# Substitutions in a minibinder against an MBL fold metallo-hydrolase

The target was an MBL fold metallo-hydrolase from Actinomycetota.

Target sequence: MRLTYFGHSSFLIEAADGTRVILDPYRHGSFDGALRYGPIDEPADVVAASHTHDDHGAADTIPGDPLVLVHPVAETVGAVKITGVQVAHDEAGGKKRGKNTIIVLDDGDVRLVHLGDLGHTLDDATVQAIGRVDVLLVPVGGFFTIDHKEAAQVVDTLDPHIVIPMHYKTDLVDFPIATEEPFLETQAGVERKTVPTLEVSGTNLPAKRSVIVLAHAR

Starting binder sequence: QTVEELFRQFQEFFQRYFERHEGSGSRTLRTVAELANYLLDHLSSRGGASGRELLEQMIQFMEWLLKRYENSDSELARDLRRELRRLLRVFRSQ

Here is the predicted structure of the unmutated complex.
């Protein structure tokens, strides 16, 4: 499995069989220029979106006429299995609102989990539905998602081999969210990469949890 | 006022603002709508959040919007700033 971090919460996953999956593609220049990562102009076989906001669900911008899965339930493309875990909503102030789908991608060798815009820590039923996690893509920015404290709890609960923080403040994001630093301060085994790519296989998973900060490719 | 009443006022504020300017075609209007709904979706999903935490997030968002559009000369931005300052006076008094 090869991961490429575009920026924000957007990833390209190149599975062991060569299947290309884009997770949560942002729309370039969305939110009146608050989100300024460059265009995602990479072809994909599949686009899977945790929800439909312009920072995660811009599937219409992806070339190659991909199969589009918004709030995926269960789909198989080649050897890649994509399942969704729906996160329960609590209503505050009256009306039930938007969904977040945790995306589980299993390529037959590596099991990757993208938490989307997770808004709270996980209950036991959700943890069991997710299952084994080799690579966890976790939001850490707060304000629109879980914050660094909640993210640390989720990481401990899911106990992944590899943690990749996402959805945090950079020079290309004007959202009132935190940087990755408060989350990294809660973690051991932190490595900052200067490249946006990571090669992962079932045979090279770290024995102790590794927290990897990828550079954004866009 | 209760947090539920303040949350409803926050939601209704943005809804009335969007309805007032609906025909404008402004990117500013679309962005404010999208961000307000994004925050409302998140606040609705928070299990166990205190009323105080929810209030503080709504205040923080409105303050951020005021700062983001402080130098905009558009009618939409002037109206947004005026209405946000009025709503913030209510929320900060809680």
């Amino acid at each position: 499995m090869r991961l490429t971090y575009f920026g924000h919460s957007s990833f390209l996953i190149e599975a062991a069989d060569g299947t290309r999956v884009i997770l949560d593609p942002y729309r370039h220049g969305s939110f009146d220029g608050a989100l300024r990562y460059g265009p995602i102009d990479e072809p994909a076989d599949v686009v899977a979106a945790s929800h439909t906001h312009d920072d995660h669900g811009a599937a219409d911008t992806i070339p190659g006429d991909p199969l589009v899965l918004v709030h995926p339930v269960a789909e198989t493309v080649g050897a890649v299995k994509i399942t969704g875990v729906q996160v329960a909503h609590d209503e505050a102030g009256g009306k039930k609102r938007g969904k977040n789908t945790i995306i589980v991608l299993d390529d037959g060798d590596v099991r990757l989990v993208h938490l989307g815009d997770l808004g709270h820590t996980l209950d036991d039923a959700t943890v069991q539905a997710i299952g084994r996690v080799d690579v966890l893509l976790v939001p850490v920015g707060g304000f629109f998602t879980i914050d660094h404290k909640e993210a640390a709890q989720v990481v401990d609960t899911l106990d992944p081999h590899i943690v990749i923080p996402m959805h945090y403040k950079t020079d290309l994001v004007d959202f009132p969210i935190a940087t990755e630093e408060p989350f990294l301060e809660t973690q051991a085994g932190v490595e900052r990469k200067t490249v946006p790519t990571l090669e992962v296989s079932g045979t090279n998973l770290p024995a102790k949890r590794s927290v990897i900060v990828l550079a954004h490719a866009r | 006022q209760t947090v539920e009443e303040l949350f409803r006022q926050f939601q209704e504020f943005f809804q009335r603002y969007f309805e007032r300017h609906e025909g404008s075609g402004s990117r500013t209007l679309r962005t404010v709508a999208e961000l307000a709904n994004y925050l409302l979706d998140h606040l609705s999903s928070r299990g166990g959040a205190s009323g105080r935490e929810l209030l503080e997030q709504m205040i923080q968002f409105m303050e951020w919007l005021l700062k983001r559009y402080e130098n905009s000369d558009s009618e939409l931005a002037r109206d947004l700033r005026r209405e946000l300052r009025r709503l913030l006076r209510v929320f900060r008094s809680q």

All structures and changes in binding reported here were predicted, not measured.

## The target's His/Asp cluster and Asp32 loop

Design 1 combined Tyr38→Pro in binder helix 2 with Arg68→Asn in helix 3. Tyr38 had hydrogen-bonded to target Asp55, Asp117 and His167, while Arg68 had bonded to the target's Asp32 backbone and formed a salt bridge with Asp174. Incorporating both was predicted to reduce affinity sharply. No reliable complex emerged; proline may have disrupted the helix, although the substitutions were not separated.

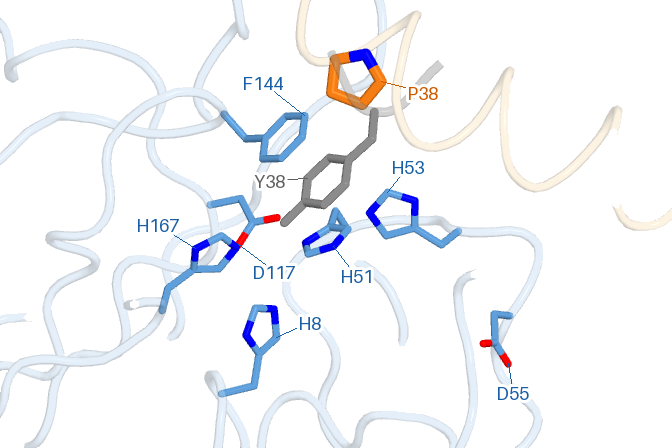
Tyr38→Pro near target Asp55, Asp117 and His167, with the old side chain gray, the new one orange and target residues blue. These views use one predicted model apiece and draw its polar contacts as dashes; some don't hold up in repeat predictions, and the text doesn't count them.

Design 2 paired Leu43→Glu, at a helix 2 position without stable target contacts, with Arg68→Gly. Predicted binding fell steeply, and the binder could not be placed with confidence. Glycine removed the arginine side chain and tends to destabilize helices, while glutamate may have disturbed the binder's own packing.

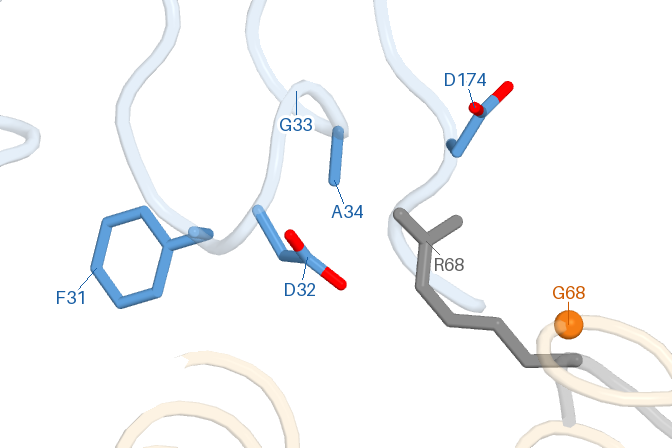
Arg68→Gly beside target Asp32, Ala34 and Asp174.

Design 3 carried Tyr38→Met and Arg46→Asn, the latter replacing a loop residue salt-bridged to target Glu150. The prediction was essentially unaltered binding, so the starting sequence remained the parent. Met38 lay against target Phe31, His53 and Phe144, while Asn46 only grazed the target. Neither the tyrosine's hydrogen bonds nor the salt bridge appeared indispensable.

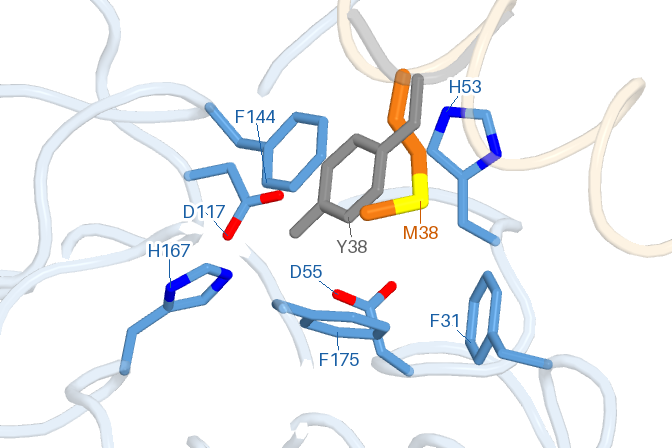
Tyr38→Met among target Phe31, His53 and Phe144.

## The target's His120 region and phenylalanine surface

Design 4 introduced Ser45→Val in helix 2, where serine had only brushed target Asp90, Gly119 and His120. This variant was a stronger predicted binder and became the parent sequence. Valine packed against target Ala88, Gly98 and His120, probably filling space that serine left open, even as the binder's Arg46 lost its salt bridge.

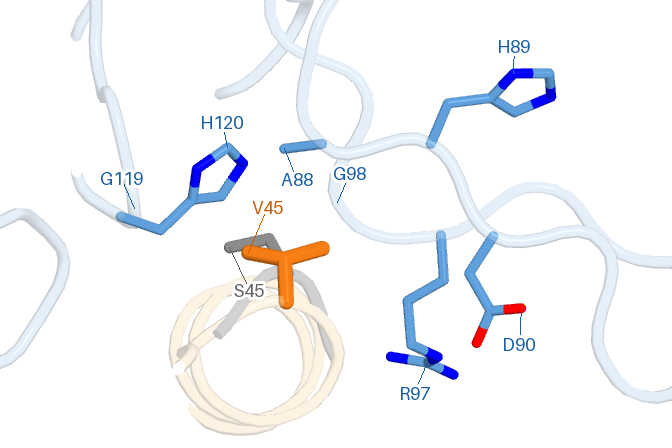
Ser45→Val near target Ala88, Gly98 and His120.

Design 5 made Trp64→Phe in helix 3. Tryptophan had rested on target Asp174 and Pro176 and hydrogen-bonded to the Asp174 backbone. The change was computed to be roughly neutral and was not kept. Phenylalanine retained only the Pro176 contact, suggesting that an aromatic ring sufficed there.

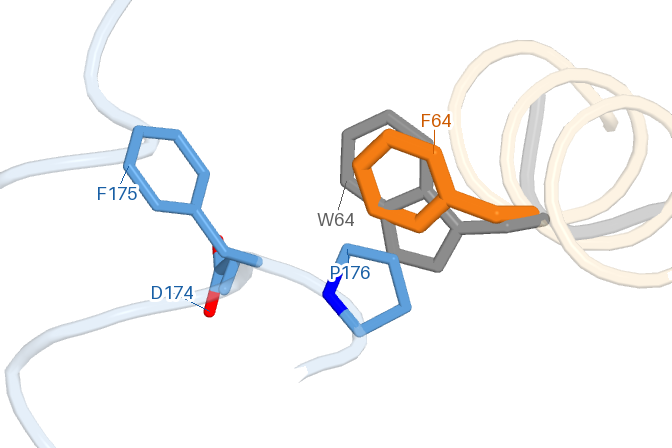
Trp64→Phe beside target Asp174 and Pro176.

Design 6 combined Leu35→Phe and Leu40→Arg in helix 2. Leu35 had contacted target Phe31 and Phe175, whereas Leu40 had scarcely reached Arg97. Incorporating the pair lowered predicted affinity. Phe35 added contacts with target Ala34 and Phe144, but Arg40 placed a positive charge near target Arg97, which lost its salt bridge to binder Asp41. Repulsion was a plausible cause, though the larger ring may also have contributed.

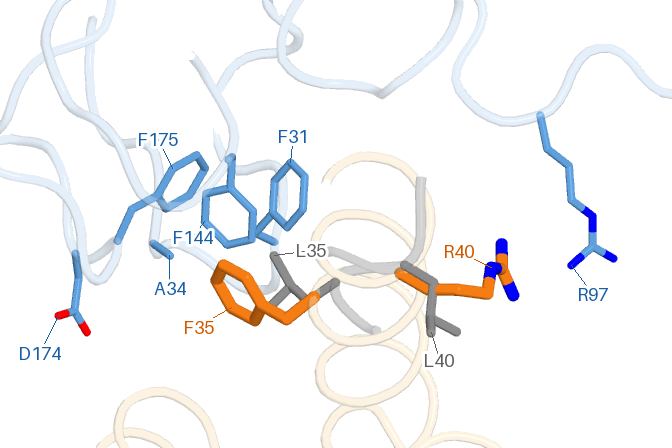
Leu35→Phe and Leu40→Arg with target Phe31, Arg97, Phe144 and Phe175.

Design 7 joined Leu35→Phe to Phe61→Lys, replacing a helix 3 ring that had lain against target Phe143. Modelled binding dropped markedly. Lys61 still touched that residue and bonded to its backbone, but Phe35 contacted only target Phe31. A charge probably suited this nonpolar patch poorly, although Phe35 was common to both this design and the preceding one.

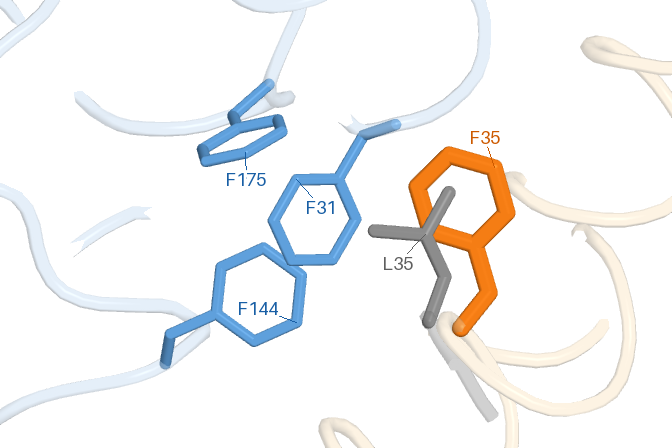
Leu35→Phe near target Phe31, Phe144 and Phe175.

Design 8 carried Leu40→Phe, near target Arg97, and His42→Phe. His42 had packed against target Gly119 and Phe143 to Thr145, with hydrogen bonds to the Phe143 and Phe144 backbones. The calculation indicated little change in binding, and the parent sequence stood. Phe40 leaned on target Arg97, and Phe42 kept the histidine's packing without its hydrogen bonds, so shape may have mattered most at position 42.

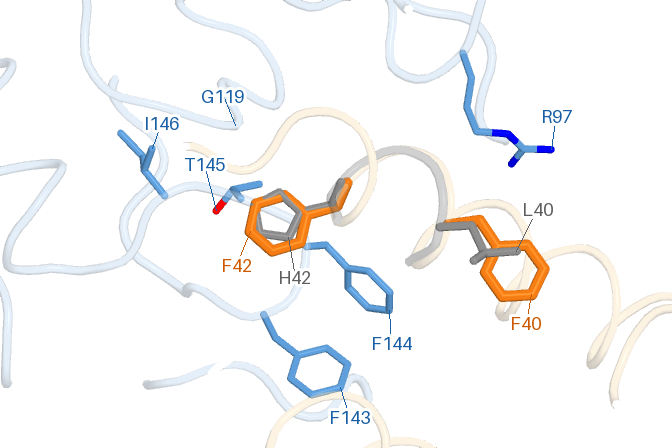
His42→Phe and Leu40→Phe with target Arg97, Gly119, Phe143 and Phe144.

## The target's acidic residues and Phe143

Design 9 combined Glu34→Gln in helix 2 with Arg68→Tyr. Glu34 had touched target Phe31 while sitting near the like-charged Asp54, and Arg68 had engaged Asp32, Ala34 and Asp174. The variant was predicted to bind more strongly and became the parent sequence. Gln34 preserved the Phe31 contact without the charge. Tyr68 hydrogen-bonded to the target's Asp32 and Ala34 backbones and packed against Ala34 and Asp174. Relieved repulsion, the ring's fit, or both could have been responsible.

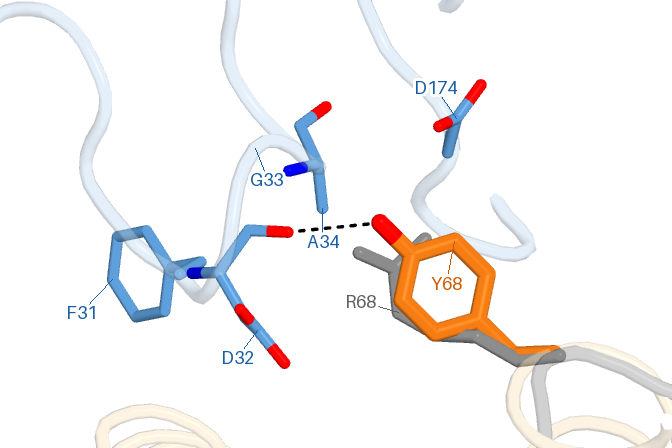
Arg68→Tyr beside target Asp32, Ala34 and Asp174.

Design 10 paired Arg27→Lys in helix 2 with Gln57→Val in helix 3. Arg27 had only skimmed target Asp32, while Gln57 had contacted target Phe143 and bonded to its backbone. The pair was predicted to make a poorer binder. Lys27 stayed marginal, and Val57 kept the packing but not the hydrogen bond. Valine's low helix propensity may have mattered, but the contacts did not establish a cause.

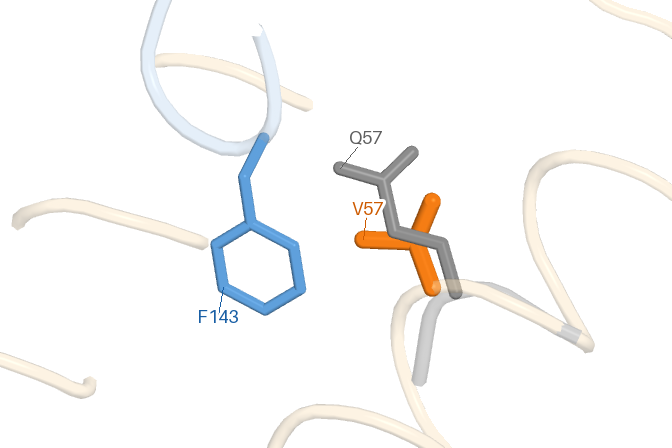
Gln57→Val beside target Phe143.

Design 11 introduced Asn37→Glu and Tyr38→Lys in helix 2. In the parent sequence, Asn37 had hardly touched target Arg97, and Tyr38 had bonded to Asp117 and His167 and packed against Phe144. Incorporating both raised predicted affinity, and they were carried forward. Lys38 formed salt bridges with target Asp55 and Asp117 while lying along His53 and Phe144. Glu37 hydrogen-bonded to target His53, and binder Arg30 gained a salt bridge to Asp54. A flexible cation plausibly complemented this acidic cluster, though neither substitution was tested alone.

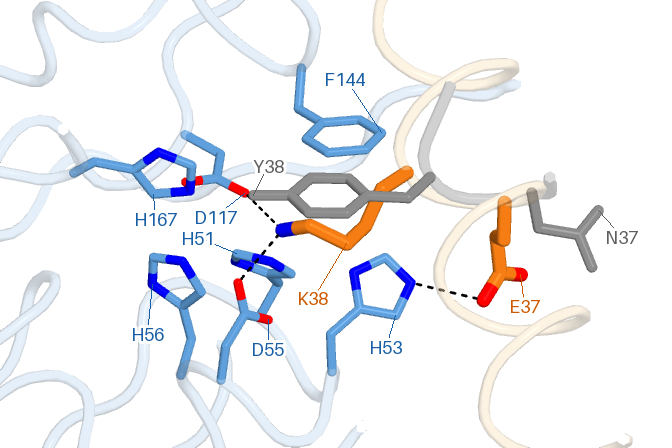
Tyr38→Lys and Asn37→Glu near target His53, Asp55 and Asp117.

Design 12 made Gln57→Asp, again replacing the residue bonded to the target's Phe143 backbone. Predicted binding held roughly steady, and glutamine was retained. Aspartate kept only the packing contact, suggesting that loss of this hydrogen bond alone did not explain design 10.

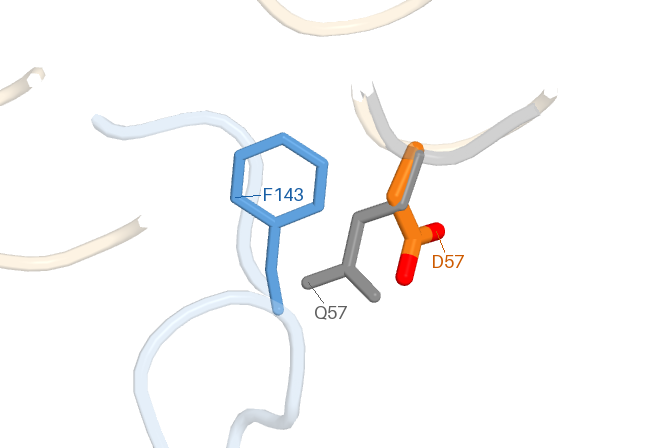
Gln57→Asp beside target Phe143.

## The target's Gly98 loop, His53 and Ala34

Design 13 introduced Asp41→Lys in helix 2, where aspartate had touched target Gly98 and bonded to its backbone. The modelled result was comparable binding, and the substitution was not adopted. Lysine extended along target Gly98, Lys99 and Asn100, bonding to the Lys99 backbone instead. Contacts with backbone may explain why charge reversal was tolerated.

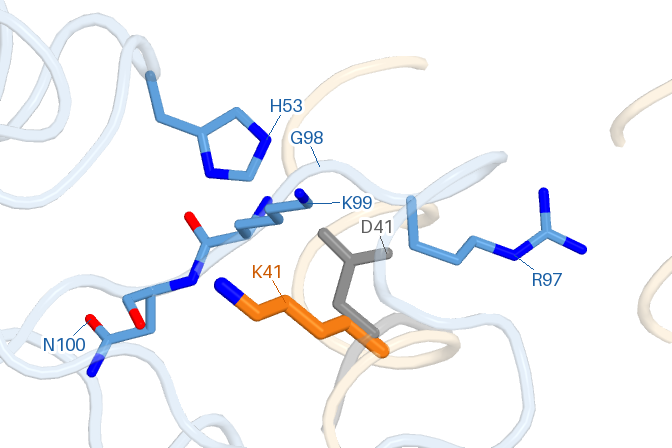
Asp41→Lys along target Gly98, Lys99 and Asn100.

Design 14 combined Asp41→His with Thr31→Ser. The binder's Thr31, in helix 2, had contacted target Phe31 and Asp32 and bonded to the Asp32 backbone. This variant was much like the parent sequence in predicted binding and did not replace it. Ser31 and His41 preserved the backbone hydrogen bonds to target Asp32 and Gly98, respectively, which probably limited the effect.

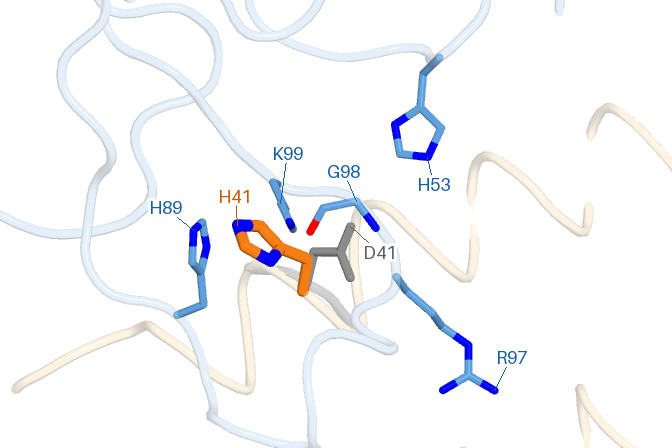
Asp41→His near target Arg97, Gly98 and Lys99.

Design 15 made Glu37→Asp, shortening the side chain hydrogen-bonded to target His53. It was computed to be a near-neutral change, and glutamate stayed. Aspartate still touched His53 without the hydrogen bond, implying that the bond contributed little.

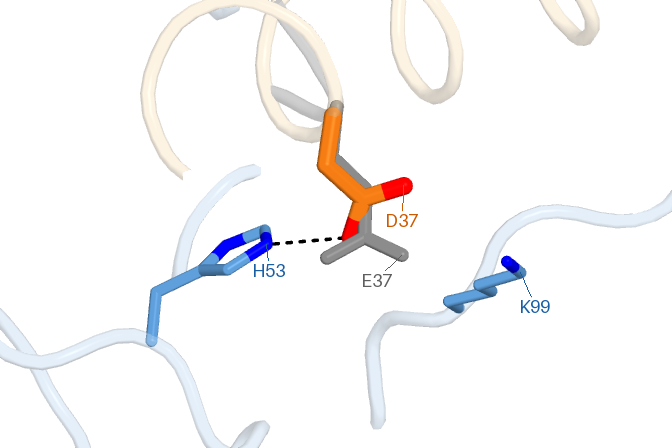
Glu37→Asp near target His53 and Lys99.

Design 16 paired Arg27→Lys, at the marginal contact with target Asp32, with Tyr68→Asn. Tyr68 had bonded to the target's Asp32 and Ala34 backbones and rested on Ala34 and Asp174. Incorporating the two reduced predicted affinity, and the parent sequence was kept. Lys27 remained peripheral, and Asn68 made no persistent target contact. Asparagine was probably too short, although Lys27 had also accompanied the decline in design 10.

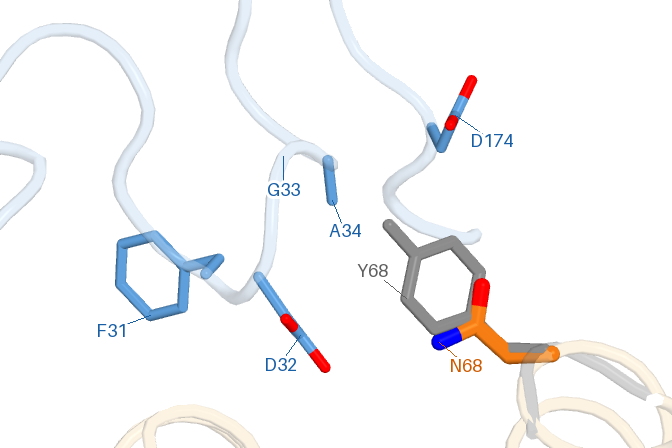
Tyr68→Asn near target Asp32, Ala34 and Asp174.

## The interface as a whole

Design 11 was the best overall, carrying Glu34→Gln, Asn37→Glu, Tyr38→Lys, Ser45→Val and Arg68→Tyr. Its interface was modelled with confidence, and its predicted binding far exceeded that of the starting sequence.

Final binder sequence: QTVEELFRQFQEFFQRYFERHEGSGSRTLRTVAQLAEKLLDHLSVRGGASGRELLEQMIQFMEWLLKYYENSDSELARDLRRELRRLLRVFRSQ

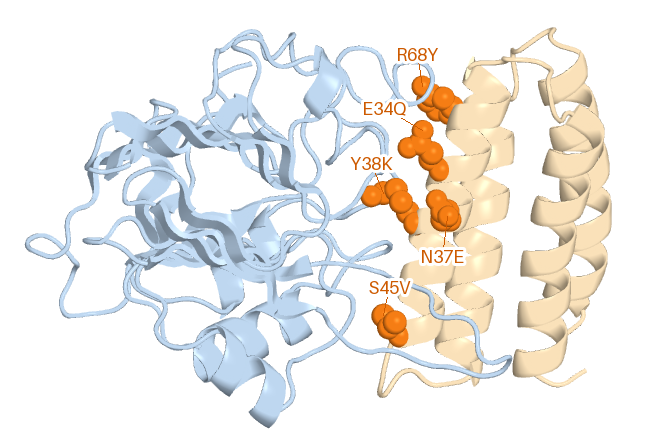
The final complex, with the target pale blue, the binder pale orange and side chains differing from the start shown as orange spheres.

The predictions favored an interface carried by binder helices 2 and 3. Helix 2 did best with lysine at 38 facing target Asp55 and Asp117, neutral glutamine at 34 beside Asp54, and a small hydrophobic residue at 45 against His120. Binder Leu35, Leu39 and Phe61 covered the target's phenylalanines. Position 68 favored a long side chain able to reach the target's Asp32 backbone, with tyrosine in the best design. Rings served at 42 and 64, while 31, 37 and 41 accepted the polar alternatives tried. Only the gain from Val45 was isolated.

The predictions argued against proline at 38, short residues at 68, phenylalanine at 35, lysine at 61 and a positive charge at 40 near target Arg97. Lys27, Glu43 and Val57 were also suspect, though each of these cautions rested on paired substitutions.